Fitting a nanobody to a bacterial cupin domain

The surface this nanobody covers on its target, a bacterial cupin domain protein, is a patch of beta strands bordered by loops. It mixes hydrophobic side chains with charged ones, most of them acidic, and offers stretches of backbone for hydrogen bonding.

The target sequence: MKNLYTPPRPEPIDEFIEVLAGSGRTRVERIISRGQASPEGFWYDQDEHEFVAVLQGAARLRLQAPDEEVVLGPGDHLTIHAHRRHRVEWTSPDEPTIWLAVFYADASD

The starting nanobody, 123 residues long: ELQLVESGGGLVQAGGSLTVSCAASGFTLSTYNNGWSRQAPGKERELVAAISPKGYTYYADTVKGRFTISRDNAKNTLYLQMNSLKPEDTAMYYCAATRSPRFVRAAYSYEYWGQGTQVTVSG

Folding the sequences together gives this model.
């Protein structure tokens, strides 16, 4: 049994991404950020839908169509549908932000 | 299934150049985040260059200006052009890929790895 709150050892300097599970077009990831944000001009435009929750820490996302800013703390979540452009504008530099993300697709996709 | 096979390593004198390549099979390389990492004896694996599906590139400070990552989508092959090589660049060089759409700047975040190709820079 594993615990999502247990950090990797040694503690990563950069954003840590770990695939926890997956089958077919479904994938579950843990992400640990500490102050990382999307590079200038970088926007995600994903082929998969993404359900994402913040388990610990704090983050701010920006989404387009419609233009939306989302602030996430522990327990907050949202679903970002495929091809909705988004970026991570900020993650707290003062504590780890632990994300749980589930990527999935429609059968007709 | 998924395979990454590096080639092109060898012995080169300091100041020289070398290109290593990585052939991917079982998946389309350009739909993944790709990278080159290296590991010298007694050291941790270091991400030296990365390229995203959309072509955004990253370089470690230790190689910036000397190394160039590129991808040939028609050949499903990733390249690392290494110029102005130094003895400190001696390492096993590994090709890596991940399905994660997150921008990756660290070796420990890649899912799939090749067997590596040795680059030795004599000085």
């Amino acid at each position: 049994m594993k615990n999502l709150y247990t950090p990797p050892r040694p503690e990563p300097i950069d954003e840590f991404i770990e695939v926890l599970a997956g089958s077919g077009r479904t994938r579950v990831e843990r992400i640990i950020s500490r102050g990382q944000a999307s590079p200038e001009g970088f926007w995600y435009d994903q082929d998969e839908h993404e359900f994402v929750a913040v388990l610990q820490g704090a983050a701010r996302l920006r989404l387009q169509a419609p233009d939306e800013e989302v602030v996430l703390g522990p327990g907050d979540h949202l679903t970002i549908h495929a091809h909705r452009r988004h970026r991570v504008e900020w993650t707290s530099p003062d504590e780890p932000t632990i994300w749980l993300a589930v990527f999935y697709a429609d059968a007709s996709d | 299934e998924l395979q990454l096979v590096e080639s092109g390593g060898g012995l080169v004198q300091a100041g020289g150049s070398l290109t290593v390549s990585c052939a991917a099979s079982g998946f389309t390389l350009s739909t993944y985040n790709n990278g080159w990492s290296r590991q010298a004896p007694g050291k941790e694996r270091e991400l030296v260059a990365a390229i995203s599906p959309k072509g955004y590139t990253y370089y470690a400070d230790t190689v910036k200006g000397r190394f160039t990552i590129s991808r040939d989508n028609a050949k499903n092959t990733l390249y690392l052009q290494m110029n102005s090589l130094k003895p400190e660049d001696t390492a096993m060089y590994y090709c890596a890929a991940t399905r994660s759409p997150r921008f990756v700047r660290a070796a420990y975040s890649y899912e799939y790895w090749g067997q590596g190709t040795q680059v030795t820079v004599s000085g």

All structures and binding effects here are computed, not measured, and may be mistaken. The starting design touches the target mostly through its CDR3 loop, with a little help from CDR2. Each variant makes one or more substitutions in the current lead, meaning the best nanobody so far, and is compared with it. The starting design is the first lead.

The first variant combines R99Q, R102Y and S109V in CDR3. Basically, these push predicted binding far downward. In the lead, R99 lies against target R27, R102 forms a salt bridge with target E15 and rests on I17 and I31, and S109 hydrogen bonds to the target backbone at E15 and I17. Tyrosine lacks the charge and valine the hydroxyl, but the variant has no reliable bound structure, and the blame cannot be divided.

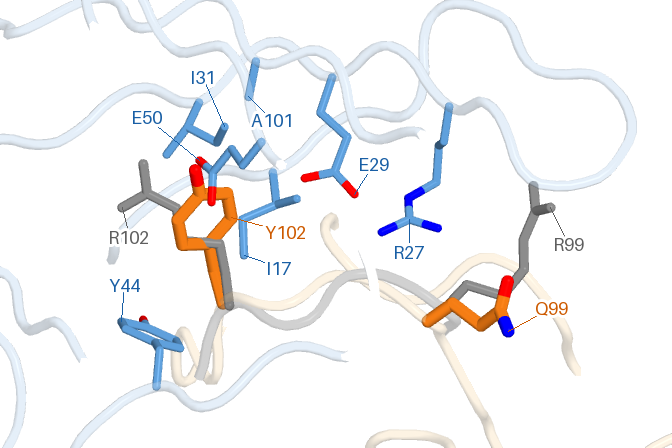
R102Y and R99Q, overlaid on the lead's pose near target I17, R27 and I31, with old side chains gray, new ones orange and target residues blue. Here and below, any dashes link polar atoms that lie close in one sampled model; some don't hold up in repeat predictions, and the text doesn't count them.

E111I, late in CDR3, is predicted to be strongly detrimental to binding relative to the current lead. The glutamate sits against target V19, which might seem a natural partner for isoleucine, yet the variant cannot be placed with confidence. That contact does not explain the loss, though a negative charge near target R27 may matter.

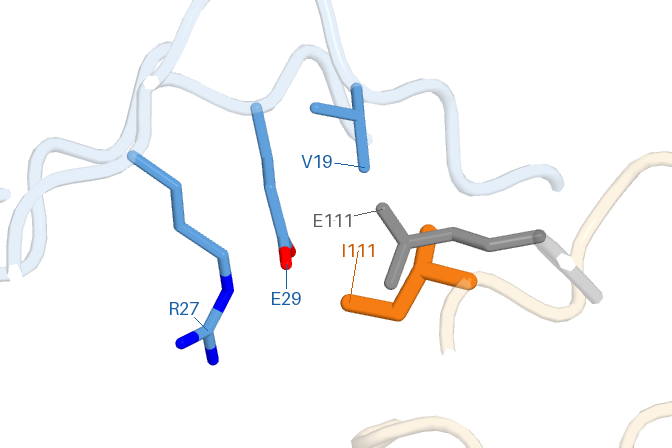
E111I beside target V19, R27 and E29.

It seems that Y108V, placed in the current lead's CDR3, is very unfavorable to predicted binding. The tyrosine covers target P12 and F16 and hydrogen bonds to the backbone of target I13 and D14. With valine, no convincing complex emerges, probably because it has neither the ring's reach nor its polar tip.

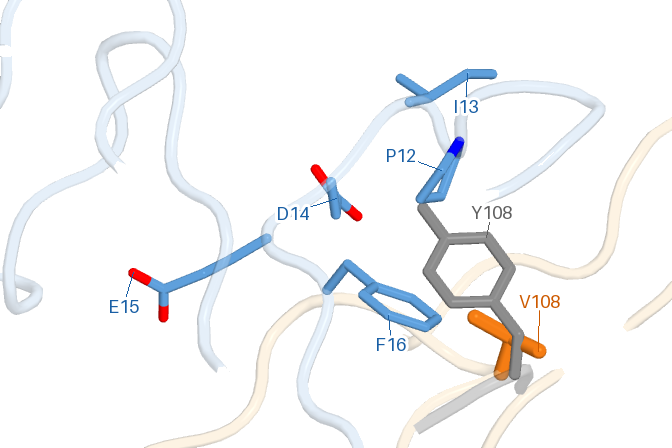
Y108V with the target stretch from P12 to F16.

Relative to the current lead, the CDR3 trio S100I, R105W and S109L is predicted to strongly disfavor complex formation. S100 hydrogen bonds to target E29 and S109 to the target backbone, while R105 only grazes target D14 and P39. The variant's placement is uncertain. Replacing both serines with greasy side chains could strand their polar partners, although the tryptophan may also contribute.

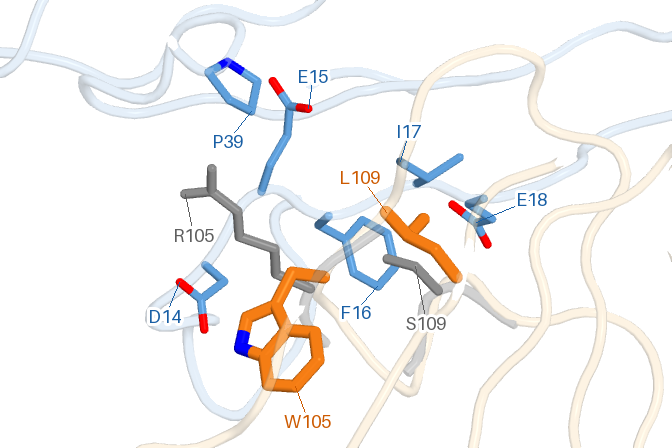
R105W and S109L, overlaid on the lead's pose near target D14, I17 and P39.

Together, R99N, P101M and F103S push modelled binding sharply downward. Besides the contact between R99 and target R27, they alter the middle of CDR3. There P101 nestles against target Q46 and F103, while the nanobody's own F103 meets target P39 and F42 and bonds through its backbone to target Y44. No dependable arrangement remains, perhaps because a rigid proline and an aromatic ring go at once.

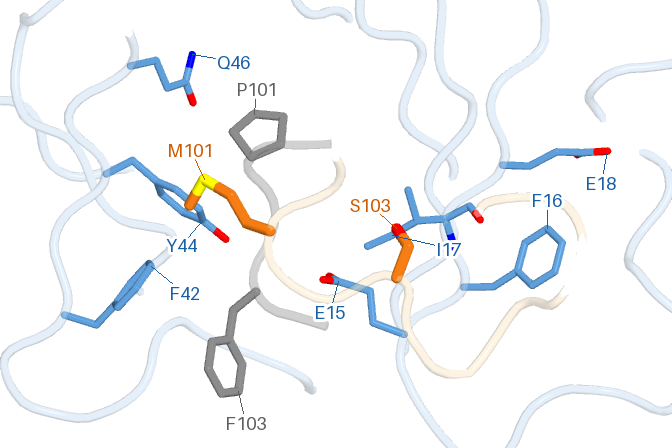
F103S and P101M, overlaid on the lead's pose near target F42, Y44 and Q46.

S109Y alone is expected to be highly detrimental to binding compared with the current lead. The serine tucks against target I17, close enough to bond with the backbone there and at E15. Tyrosine also has a hydroxyl, but presumably holds it much too far out, and the variant finds no clear seat on the target.

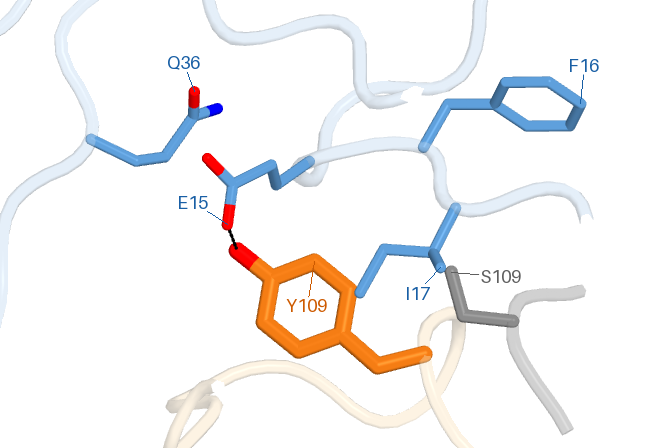
S109Y with target E15, F16 and I17.

S109M, placed in the current lead, seems very unfavorable to computed binding. Methionine is more flexible than tyrosine, yet it too leaves the complex unresolved. Its side chain cannot donate a hydrogen bond, which suggests that flexibility does not make up for losing serine's hold on the target backbone.

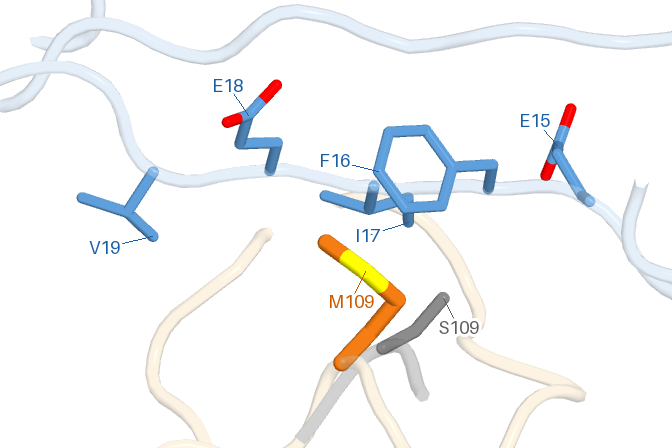
S109M alongside target residues E15 through V19.

Relative to the current lead, R105T in CDR3 is predicted to heavily disfavor complex formation. The arginine only brushes target D14 and P39, so the contacts do not explain why the threonine variant has no trustworthy bound position. Attraction to this acidic part of the target is one possibility, and an effect on loop shape is another.

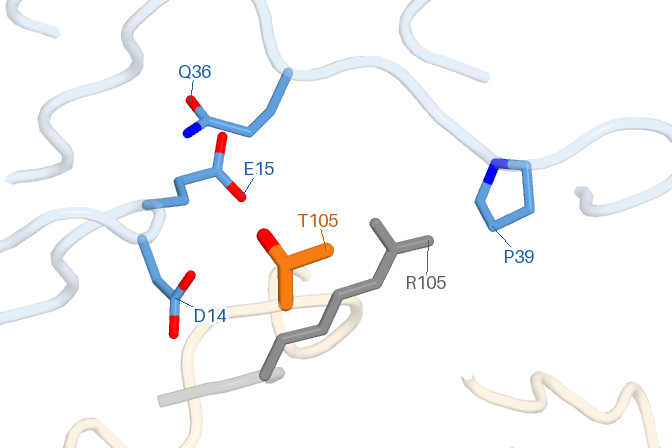
R105T near target D14, E15, Q36 and P39.

The next variant puts R99Y, S100K and A106Y into CDR3, which pushes predicted binding a long way down. In the lead, R99 contacts target R27, S100 bonds to target E29, and A106 skims target D14. Lysine could in principle pair with that glutamate, but no credible complex forms. Added bulk may crowd the loop, though no single substitution can be blamed.

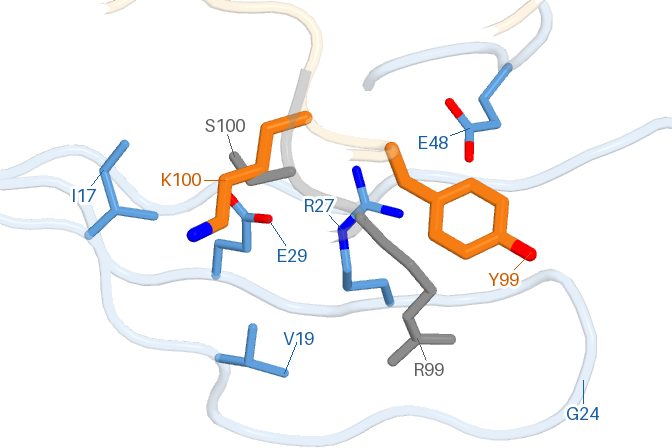
S100K and R99Y with target G24, R27, E29 and E48.

S109N is predicted to be strongly beneficial for binding relative to the current lead. Asparagine keeps serine's hydrogen bonds to the backbone of target E15 and I17, and extends its packing from target I17 to F16. A compact amide apparently fills more space while still satisfying the backbone.

The surroundings adjust too. Nanobody F103 settles against target Y44, and E111 gains a salt bridge with target R27, while R99 gives up its bond and packing with that arginine and Y108 loses its bond to target I13. This variant becomes the current lead.

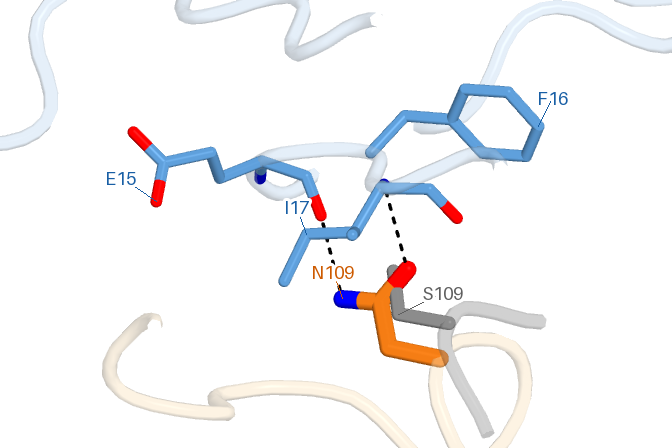
S109N with target E15, F16 and I17.

It seems that P101A, placed in the new lead's CDR3, is unfavorable to predicted binding. Proline fits against target Q46 and F103, whereas alanine makes only glancing contact with target R27, E29 and Y44. The packing of nanobody F103 against target Y44 and the E111 salt bridge also disappear, so proline may both fill its site and position its neighbors.

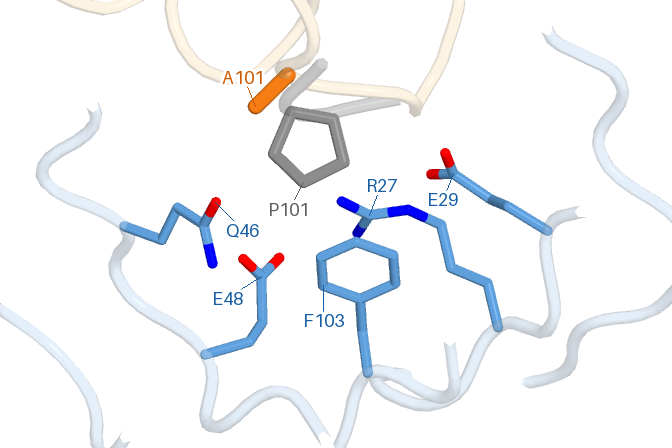
P101A among target R27, E29, Q46 and F103.

Compared with the current lead, P101Y seems to greatly disfavor the modelled complex. Tyrosine retains the contacts with target Q46 and F103 and adds packing and a hydrogen bond with target E48, but nanobody F103 no longer rests on target Y44. These contacts hardly explain so large a drop. Taken with alanine, the result suggests that proline's particular shape matters more than extra contact.

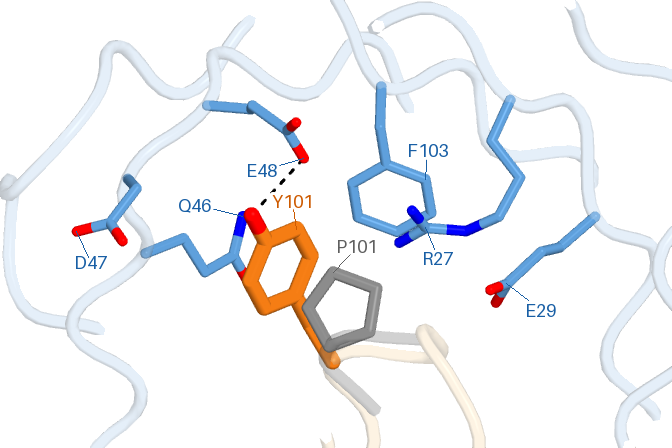
P101Y with target Q46, E48 and F103.

Basically, R99W pushes predicted binding downward. In the current lead, this CDR3 arginine hydrogen bonds to the backbone of target G24, despite sitting near the like charge of target R27. Tryptophan removes that repulsion but loses the bond and scarcely reaches target R27, apparently a poor trade.

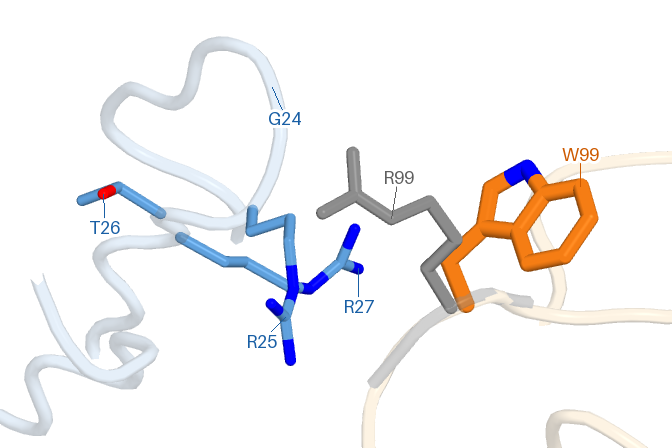
R99W beside target residues G24 through R27.

R105H is expected to be severely detrimental to binding relative to the current lead. In this lead, R105 is well engaged: it lies along target D14 and Q36, forms a salt bridge with target E15 and bonds to the backbone of target A37. Shorter and mostly uncharged, histidine probably cannot do the same, and the variant has no well-defined binding position.

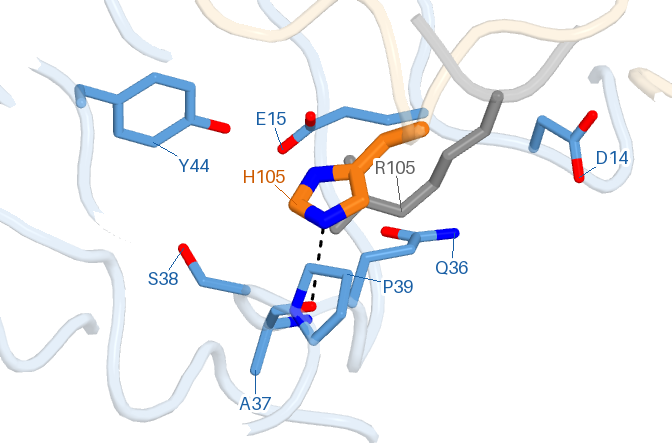
R105H with target D14, E15, Q36 and A37.

R102G, when placed in the current lead, seems highly unfavorable to modelled binding. This CDR3 arginine suits a mixed surface, pairing its charge with target E15 while leaning on the hydrophobic I17 and I31 of the target's strands. Glycine offers neither interaction and may loosen the loop. The resulting complex is too uncertain to interpret.

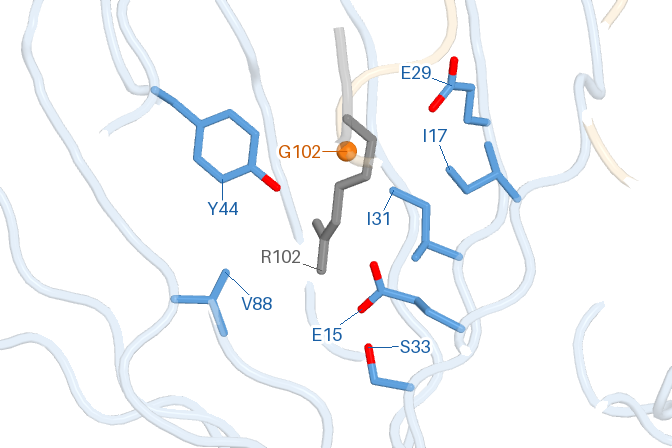
R102G, overlaid on the lead's pose near target E15, I17 and I31.

Relative to the current lead, P53R in CDR2 is predicted to favor complex formation. The proline has no consistent contact with the target, while arginine reaches target E48 and forms a salt bridge, the likely source of the gain. Elsewhere, nanobody Y108 picks up a bond to the backbone of target E15, and E111 comes away from target V19. P53R joins S109N in the current lead.

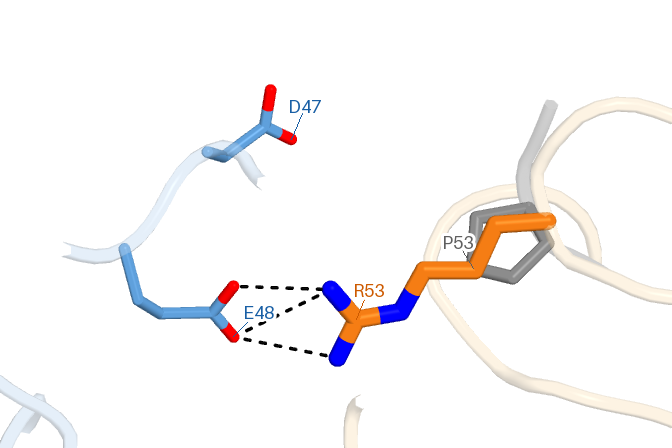
P53R with target D47 and E48.

Back in CDR3, R105F pushes computed binding downward. The arginine's hydrogen bond to the backbone of target A37 gives way to a ring resting on target P39, and nanobody K54 gains a salt bridge with target D47. These contacts apparently do not compensate. Like threonine and histidine, phenylalanine points to a preference for arginine's long, charged side chain here.

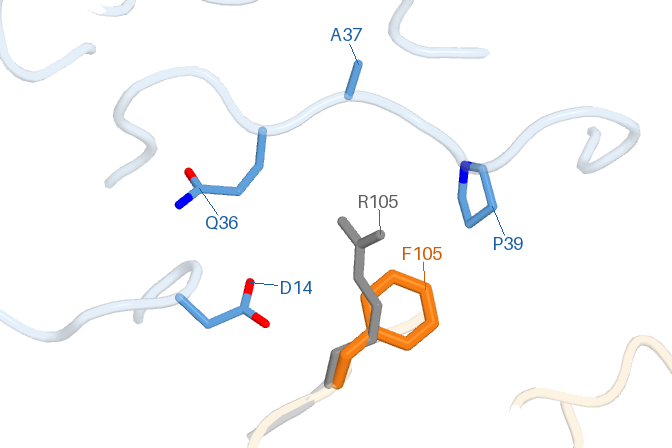
R105F near target Q36, A37 and P39.

The CDR3 combination T98D, R99E and E111W is predicted to be very detrimental to binding relative to the current lead. All three positions lie near target R27: T98 touches it lightly, R99 brings a like charge close, and E111 forms a salt bridge with it. New acids might seem complementary, but the variant removes that bridging glutamate and the arginine that bonds to target G24. With no reliable structure, their separate effects remain unknown.

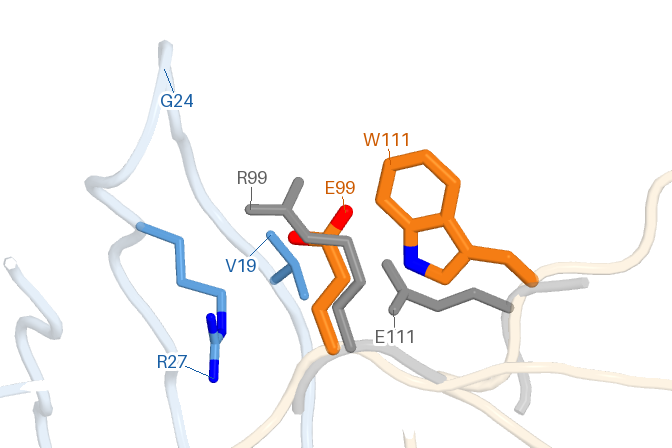
R99E and E111W with target V19, G24 and R27.

It seems that Y56F and T57A in CDR2, placed in the current lead with V104S in CDR3, are favorable to predicted binding. Where Y56 rests on target F42 alone, phenylalanine also lies against target P39 and G41. Position 57 makes no lasting contact before or after, and serine at 104 keeps only a trace of valine's contact with target I17. Broader ring packing is a plausible explanation, but none of the three is tested alone. All are carried forward.

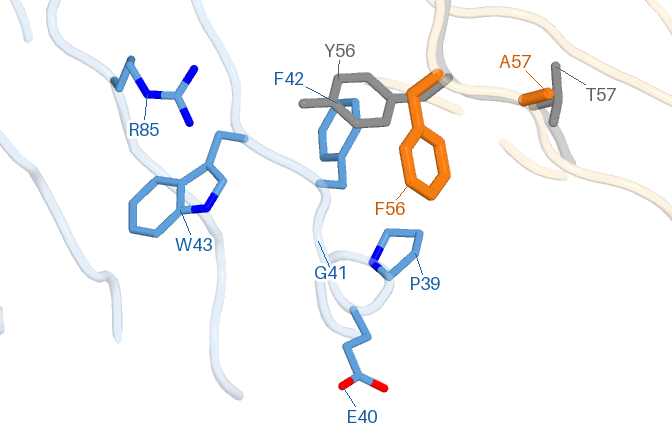
Y56F and T57A near target P39, G41 and F42.

The best design overall therefore carries P53R, Y56F, T57A, V104S and N109 from the S109N substitution. It is predicted to bind far better than the start, with a confidently modelled interface.

Its sequence: ELQLVESGGGLVQAGGSLTVSCAASGFTLSTYNNGWSRQAPGKERELVAAISRKGFAYYADTVKGRFTISRDNAKNTLYLQMNSLKPEDTAMYYCAATRSPRFSRAAYNYEYWGQGTQVTVSG

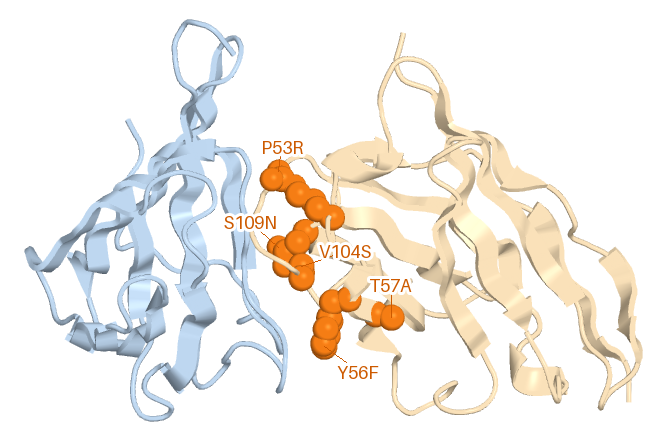
The final complex, with the target pale blue, the nanobody pale orange and side chains that differ from the start as orange spheres.

Against this target, the predictions favor an interface carried by CDR3. Position 109 wants a compact polar side chain that bonds to the backbone of target E15 and I17, with asparagine well ahead of serine. Proline is preferred at 101, and tyrosine at 108 against target P12 and F16. Arginine suits 99, 102 and 105, reaching target G24, E15 and A37 respectively, while glutamate at 111 pairs with target R27. Nanobody S100 bonds to target E29 and nanobody F103 covers target F42 and Y44, although neither is changed in isolation.

In CDR2, the predictions favor arginine at 53 opposite target E48 and, less certainly, phenylalanine at 56 against the target loop from P39 to F42. They disfavor bulky side chains at 109, shrinking 102 or 108, and swapping CDR3's charged residues for hydrophobic ones, even where the existing contact looks minor or a like charge sits nearby.